# An antibody Fv against a winged helix-turn-helix regulator

The target was a winged helix-turn-helix transcriptional regulator from Chloroflexota.

Target sequence: MTALVFDALGHPTRREILTLLRAAPMPVGAIADHFPVSRPAISKHLRILQEAGLVNVCEQGTRNIFSINPSGFLEAKGYLEQFWDQALGSFQNFAEGMSGE

Starting design: VH: EVQLVQSGAEVKKPGSSVKVSCKASGYTFTKYYMHWVRQAPGQGLEWIGEISTDSGLTNYNQKFKDRATLTVDKSTSTAYMELSSLRSEDTAVYYCARDTDDDWRTGQLYIWGQGTLVTVSS VL: DIQMTQSPSSVSASVGDRVTITCKASQGIEDNLAWYQQKPGKSPKLLIYAVGNLASGVPSRFSDSGSGTDFTLTISSLQPEDFATYFCQQNYEKEMTFGGGTKVEIK

Computed backbone of the complex, before any changes:
Amino acid sequence: MTALVFDALGHPTRREILTLLRAAPMPVGAIADHFPVSRPAISKHLRILQEAGLVNVCEQGTRNIFSINPSGFLEAKGYLEQFWDQALGSFQNFAEGMSGE
Amino acid sequence: EVQLVQSGAEVKKPGSSVKVSCKASGYTFTKYYMHWVRQAPGQGLEWIGEISTDSGLTNYNQKFKDRATLTVDKSTSTAYMELSSLRSEDTAVYYCARDTDDDWRTGQLYIWGQGTLVTVSS
Amino acid sequence: DIQMTQSPSSVSASVGDRVTITCKASQGIEDNLAWYQQKPGKSPKLLIYAVGNLASGVPSRFSDSGSGTDFTLTISSLQPEDFATYFCQQNYEKEMTFGGGTKVEIK
């Protein structure tokens, strides 16, 4: 885990990058075209995402192509689902309490 | 060996244009962006713009946007910078510089050409 | 449109002195900063990039620090070959800009 994953997700630019990569793999230049910042600034974010296991990189021709790594999200998903299960349990208890009246 | 060899010095009149070439060798030309930077005599460095040697996508310093044109010729591994409507203040050494080959790092101007002196005088 | 302000514009120092050059960005650039050395009549040479990353072949007496808006280049023990002009450069936004330069002169 996974502190790396949540740290990586904590920056709005990195979340926007992930949204772009959900639609298609792409090189850093194509990603940077969607932002006001430079290719080097985007490359820094991509390194953080790759180190967190959230993106993969593959060399294709003269470019590195970045893509979503779905398995990198599993621990974060599991952590968040614990809170969702707790919220469902609280809702169930509330609903049962109301019917007992 | 990685080299950027630029065209020779030029003397131009105000209102004319200049086209400086930068021939690359020793590496895969289309793998790296090419940048252009100028330096007026006794002055600092001024970034003109960059070009993707693969796609031709350009970004320019706003100051030069209307007068500078960056192009590449993949078949000769050569980048070009054309500056139009020359003025005396455009007198400078013009450098081409290759971006770093490490796309995991912030972009840096690691390999530089020797510079081309462009003198604008009447 | 990020302006880079370097200081001092020049410094005279003796061989062996510690020299510090500062660079200030007009807005936050994180660590997207590079330093270049230029000797008279020569092309600039990359020294340090992305704060803390020495370029190949650069002596360890060169170091930098900073983030956000305030950055420094340090030469820990000035050598005769370090007589040069030094430039900082931001590469945070697409329109890259350089500082005005600092000329280091050996006494």

All structures and outcomes here were predicted by computer from a modelled interface, and none was measured.

## CDR-L3 and the target loop

The first variant carried VL E93M (each chain is numbered sequentially) and was predicted to bind better. VL Glu93 had only grazed the target's Pro36, Val37 and Ser38, whereas methionine rested against Pro36, as did the neighbouring VL Lys94. Either the added packing or the removal of a charge could have helped. This variant became the template, the best design so far and the basis for further mutations.

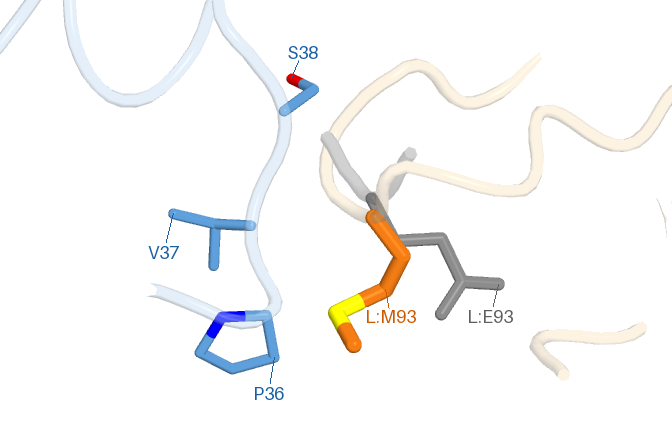
VL E93M is shown with the old side chain in gray, the new one in orange, and target Pro36, Val37 and Ser38 in blue. The close-ups each come from a single predicted structure, whose polar contacts are dashed; the discussion ignores those that don't recur across predictions.

With VH D102Q/VL Y92W, the modelled interface deteriorated. VH Asp102 had lightly touched target Ser43 and Asn64, and glutamine found no lasting contact. VL Trp92 kept the tyrosine's packing on target Val37 and its backbone-to-backbone hydrogen bond with Ser38, but lost a further bond to that serine. Either mutation could have been responsible, and neither was kept.

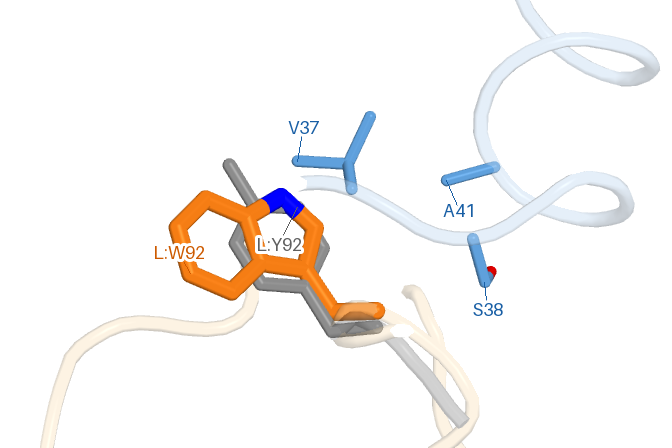
VL Y92W is shown beside target Val37, Ser38 and Ala41.

VH H35V/VL K94A was expected to hurt, so the template stood. VL Lys94 had hydrogen-bonded to the backbone of target Ala32 and Phe35 and lain along Pro36 and Val37. Alanine retained only a backbone bond with Pro36. A lysine's long, charged side chain is well suited to reaching exposed carbonyl oxygens, making its loss a plausible cause, although VH Val35 also gave up the histidine's faint contact with target Arg39.

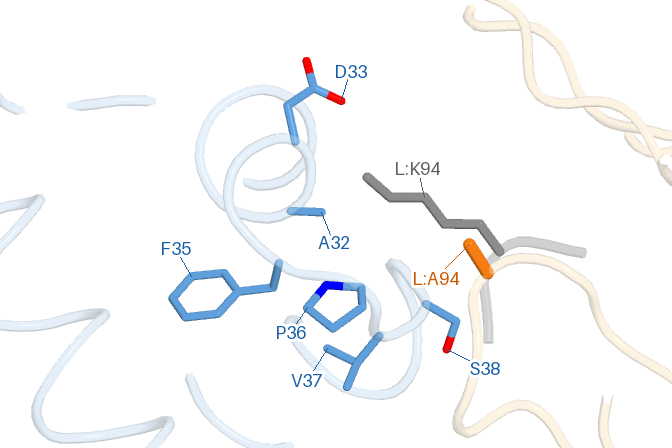
VL K94A is shown with target Ala32, Asp33 and the stretch from Phe35 to Ser38.

## The target helices and adjoining loop

The VH K31Y/W104Y variant was predicted to bind worse and was set aside. VH Trp104, in CDR-H3, had leaned on target Arg47 and Phe66. Tyrosine kept those partners and added packing and hydrogen bonds with Ser43 and Gln50. In CDR-H1, VH Tyr31 traded a backbone hydrogen bond to target Arg63 for contact with Thr62. These contacts did not readily explain the decline.

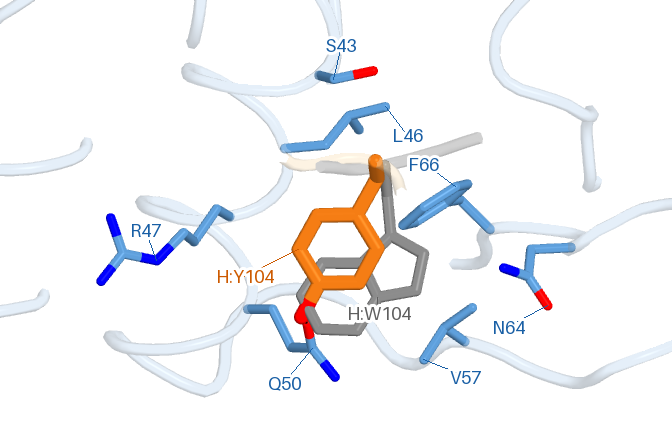
VH W104Y is shown among target residues including Ser43, Arg47, Gln50 and Phe66.

VH L57K/D99E improved the modelled interface, and both mutations entered the template. In CDR-H2, VH Leu57 had scarcely reached target Asp33, while lysine packed against it and formed a salt bridge. In CDR-H3, VH Glu99 preserved the aspartate's salt bridge with target Arg39 on a longer side chain. The new charge pair was an appealing explanation, but the mutations were never tested apart.

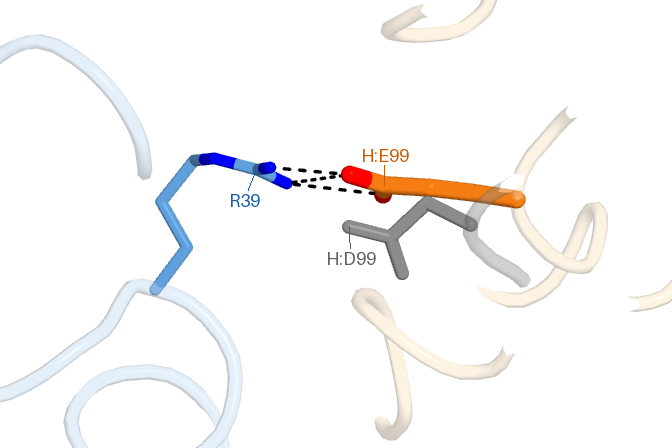
VH D99E is shown next to target Arg39.

VL M93G left predicted binding about the same, so methionine stayed. Glycine gave up packing on target Pro36 and Val37 and merely brushed Ser38. Since removing the side chain cost so little, the earlier gain at this position probably came more from losing glutamate than from adding methionine.

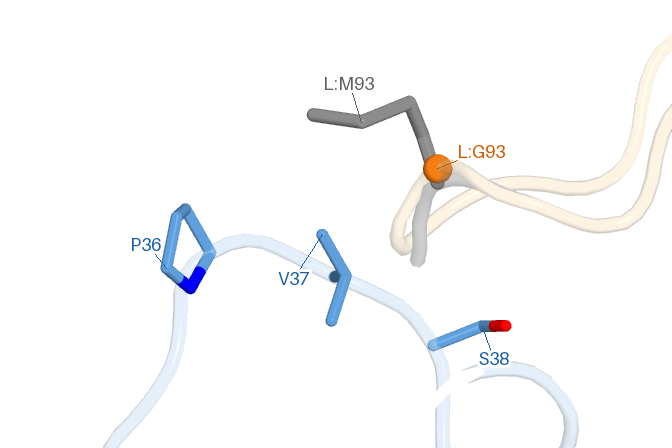
VL M93G is shown alongside target Pro36, Val37 and Ser38.

Combining VH D103L/VL K94M gave a variant predicted to bind worse, which was dropped. VH Leu103 settled against target Asn64, which the aspartate had only skimmed. VL Met94 lost the lysine's hydrogen bonds to the backbone of target Ala32, Phe35 and Val37. Methionine has similar reach but no side-chain donor, suggesting that length alone was insufficient, though the VH mutation may have contributed.

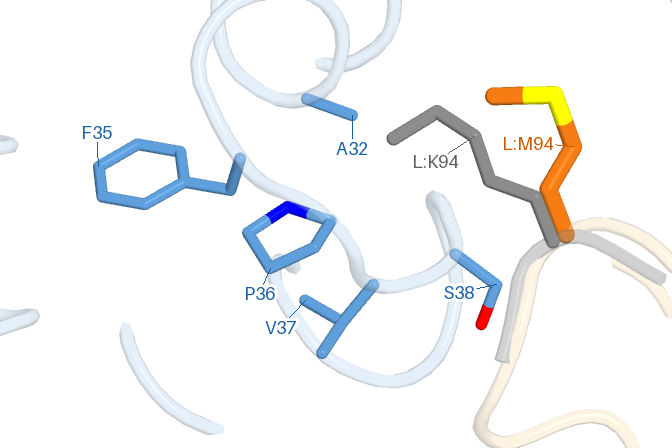
VL K94M is shown with target Ala32 and the loop from Phe35 to Ser38.

## Around target Arg39 and Pro40

VH T106I/VL M96R was predicted to bind far better and became the template. VH Thr106 had made only glancing contact with target Arg39, Pro40 and Ser43. The larger, nonpolar isoleucine packed against these and Val28, plausibly filling space that threonine left open. VL Met96 had lacked a stable target partner, and arginine placed a positive charge near target Arg39, which would normally be unfavourable. The contacts therefore pointed toward isoleucine, but this pair could not establish either mutation's share.

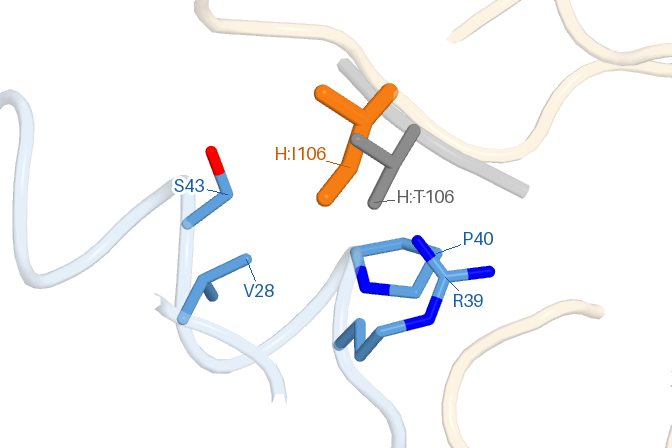
VH T106I is shown with target Val28, Arg39, Pro40 and Ser43.

VL M93Y made no appreciable difference to the prediction and was not adopted. Tyrosine replaced methionine's packing on target Pro36 with light touches along Pro36, Val37 and Ser38. Together with glycine, it suggested that this position tolerated uncharged residues of very different sizes.

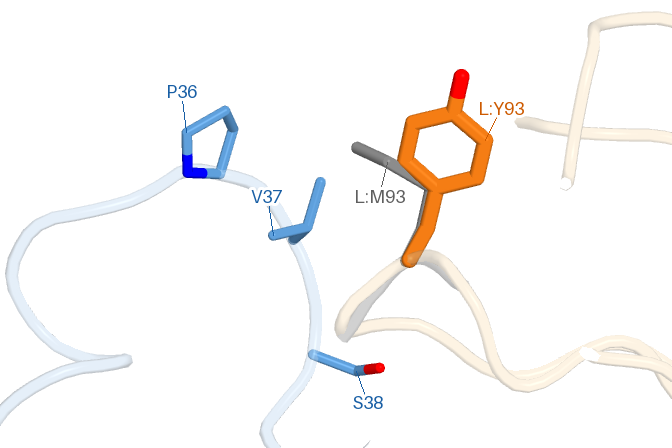
VL M93Y is shown beside target Pro36, Val37 and Ser38.

The modelled interface deteriorated with VH I106L, and isoleucine was retained. Leucine only grazed target Val28, Arg39, Pro40 and Ser43, where isoleucine had fitted closely, and VH Trp104 lost its packing on target Val57. Because leucine and isoleucine are isomers, this single mutation suggested that side-chain shape mattered here beyond hydrophobicity alone.

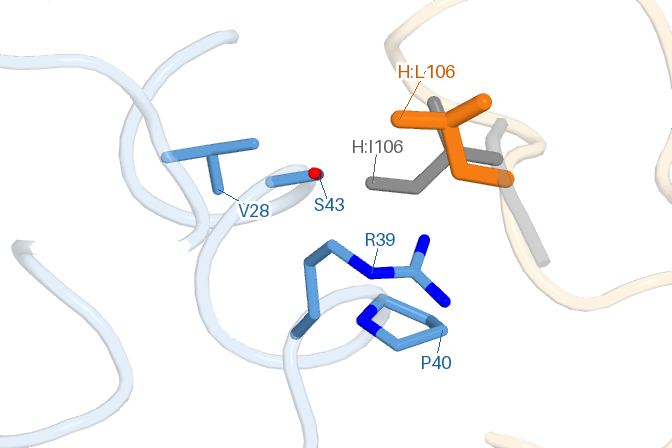
VH I106L is shown against target Val28, Arg39, Pro40 and Ser43.

VH Y33D/G107I was expected to hurt and was not carried forward. VH Asp33 replaced the tyrosine's packing on target Arg39 with a salt bridge. VH Ile107 pressed against target Arg39, Pro40 and Ser43, where glycine had just brushed Pro40. However, VH Glu50 lost its own salt bridge to Arg39, and VH Ile106 no longer packed on target Val28. The new contacts may have displaced more useful ones.

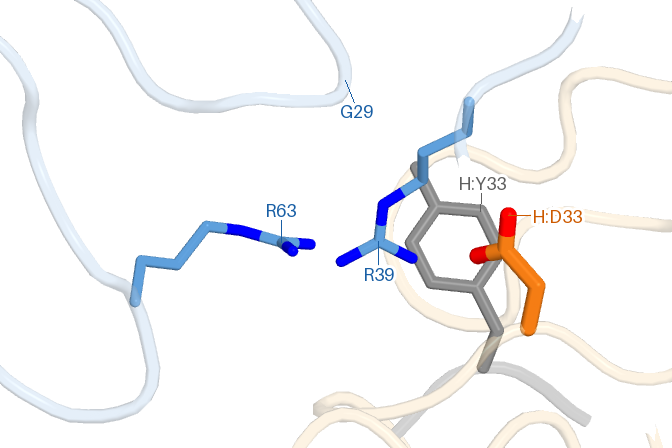
VH Y33D is shown with target Gly29, Arg39 and Arg63.

## CDR-H2 and the CDR3 loops

With VH S52W/W104D, the design was predicted to bind worse, leaving the template unchanged. VH Trp104 had covered target Leu46, Arg47, Gln50, Val57 and Phe66 and made a backbone hydrogen bond to Ser43. Aspartate, small and charged, held no contact with this largely nonpolar patch. VH Trp52 also lost the serine's hydrogen bond to target Arg63, and packing by VH Lys57 and Ile106 loosened, so the cost may have been spread over several sites.

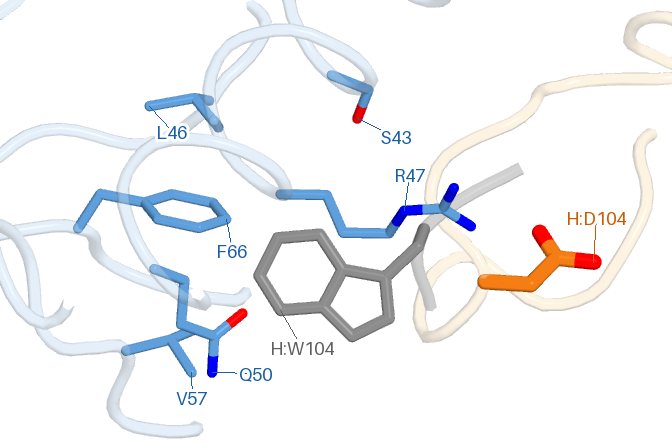
VH W104D is shown among target Ser43, Leu46, Arg47, Gln50, Val57 and Phe66.

VH T53R/VL K94V worsened the modelled interface and was discarded. Neither threonine nor arginine at VH position 53 engaged the target consistently. VL Val94 lost the hydrogen bonds to the backbone of target Ala32, Phe35 and Val37, while contacts also shifted around VH Asp103 and Trp104. Every replacement of VL Lys94 thus fared worse, although each came with a second mutation.

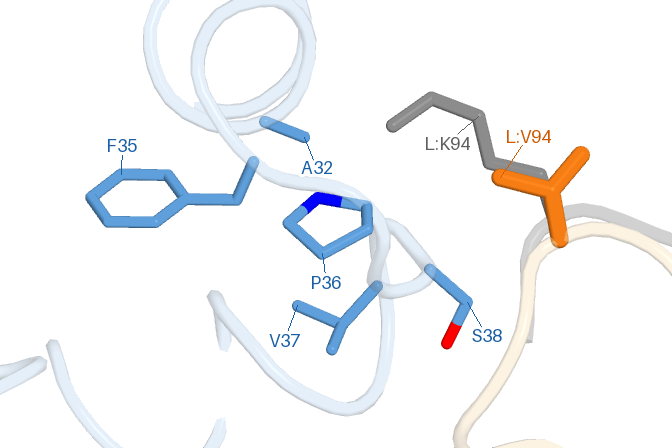
VL K94V is shown near target Ala32, Phe35, Pro36, Val37 and Ser38.

Predicted binding held roughly steady with VL Y92F, and the template kept tyrosine. Phenylalanine reproduced the packing on target Val37 and Ala41 and the backbone hydrogen bonding with Ser38. The ring and main chain apparently did the work, with little need for the hydroxyl.

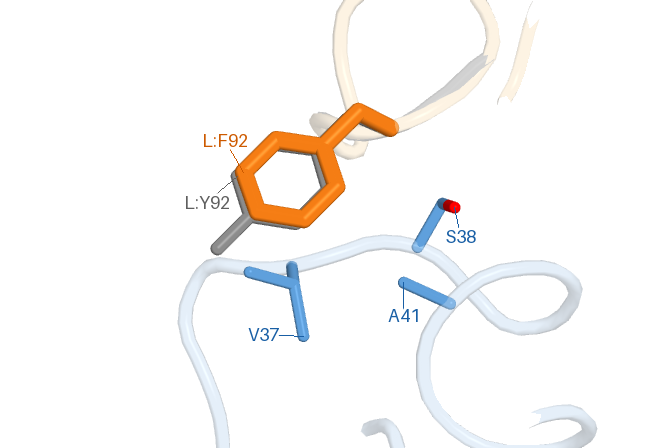
VL Y92F is shown with target Val37, Ser38 and Ala41.

VH E99R/VL R96N was predicted to bind far worse and was rejected. VH Arg99 packed on target Pro40 but replaced the glutamate's salt bridge to Arg39 with a like charge, and the bridge from VH Glu50 disappeared too. VL Asn96 removed a positive charge near Arg39 and made no persistent target contact. Charge reversal at VH position 99 was a likely cause, though it was not isolated.

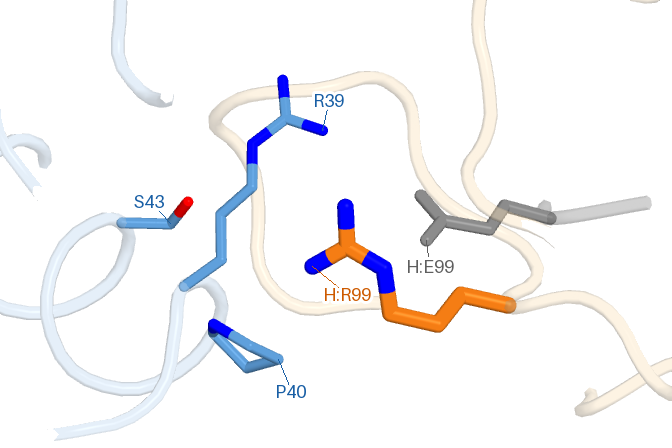
VH E99R is shown beside target Arg39, Pro40 and Ser43.

## The whole interface

The best design combined VH L57K/D99E/T106I with VL E93M/M96R. It was predicted to bind far better than the starting design, and its interface was modelled with confidence.

Final design: VH: EVQLVQSGAEVKKPGSSVKVSCKASGYTFTKYYMHWVRQAPGQGLEWIGEISTDSGKTNYNQKFKDRATLTVDKSTSTAYMELSSLRSEDTAVYYCARETDDDWRIGQLYIWGQGTLVTVSS VL: DIQMTQSPSSVSASVGDRVTITCKASQGIEDNLAWYQQKPGKSPKLLIYAVGNLASGVPSRFSDSGSGTDFTLTISSLQPEDFATYFCQQNYMKERTFGGGTKVEIK

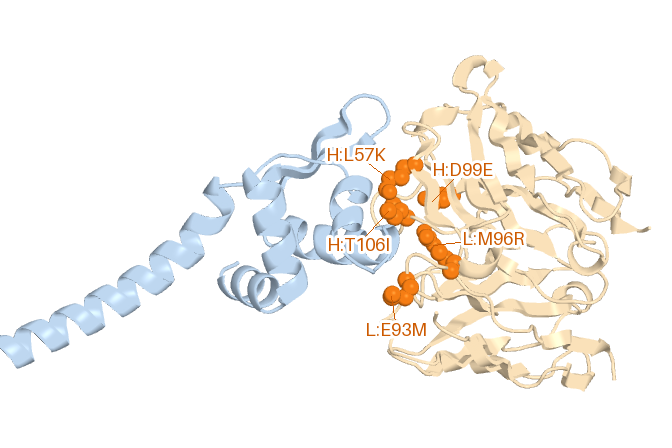
The final complex is shown with the target in pale blue, the binder in pale orange, and side chains that differ from the start as orange spheres.

The predictions favoured a binder that met target Arg39 with acidic side chains at VH positions 50 and 99 and the ring of VH Tyr33. They preferred isoleucine at VH position 106, against target Val28 and Pro40, and the broad ring of VH Trp104 over the patch running from target Leu46 to Phe66. Along the target loop, they favoured VL Lys94 as a donor to the backbone and tyrosine or phenylalanine at VL position 92, while VL position 93 accepted each uncharged residue tried. Salt bridges completed the modelled interface, from VH Lys57 to target Asp33 and from the untested VL Glu30 and Asp31 to target Lys44.

The predictions argued against leucine at VH position 106 and glutamate at VL position 93. Less directly, through paired mutations, they also disfavoured a positive charge at VH position 99, replacing VH Trp104 or VL Lys94, and adding contacts around target Arg39 at the expense of existing ones.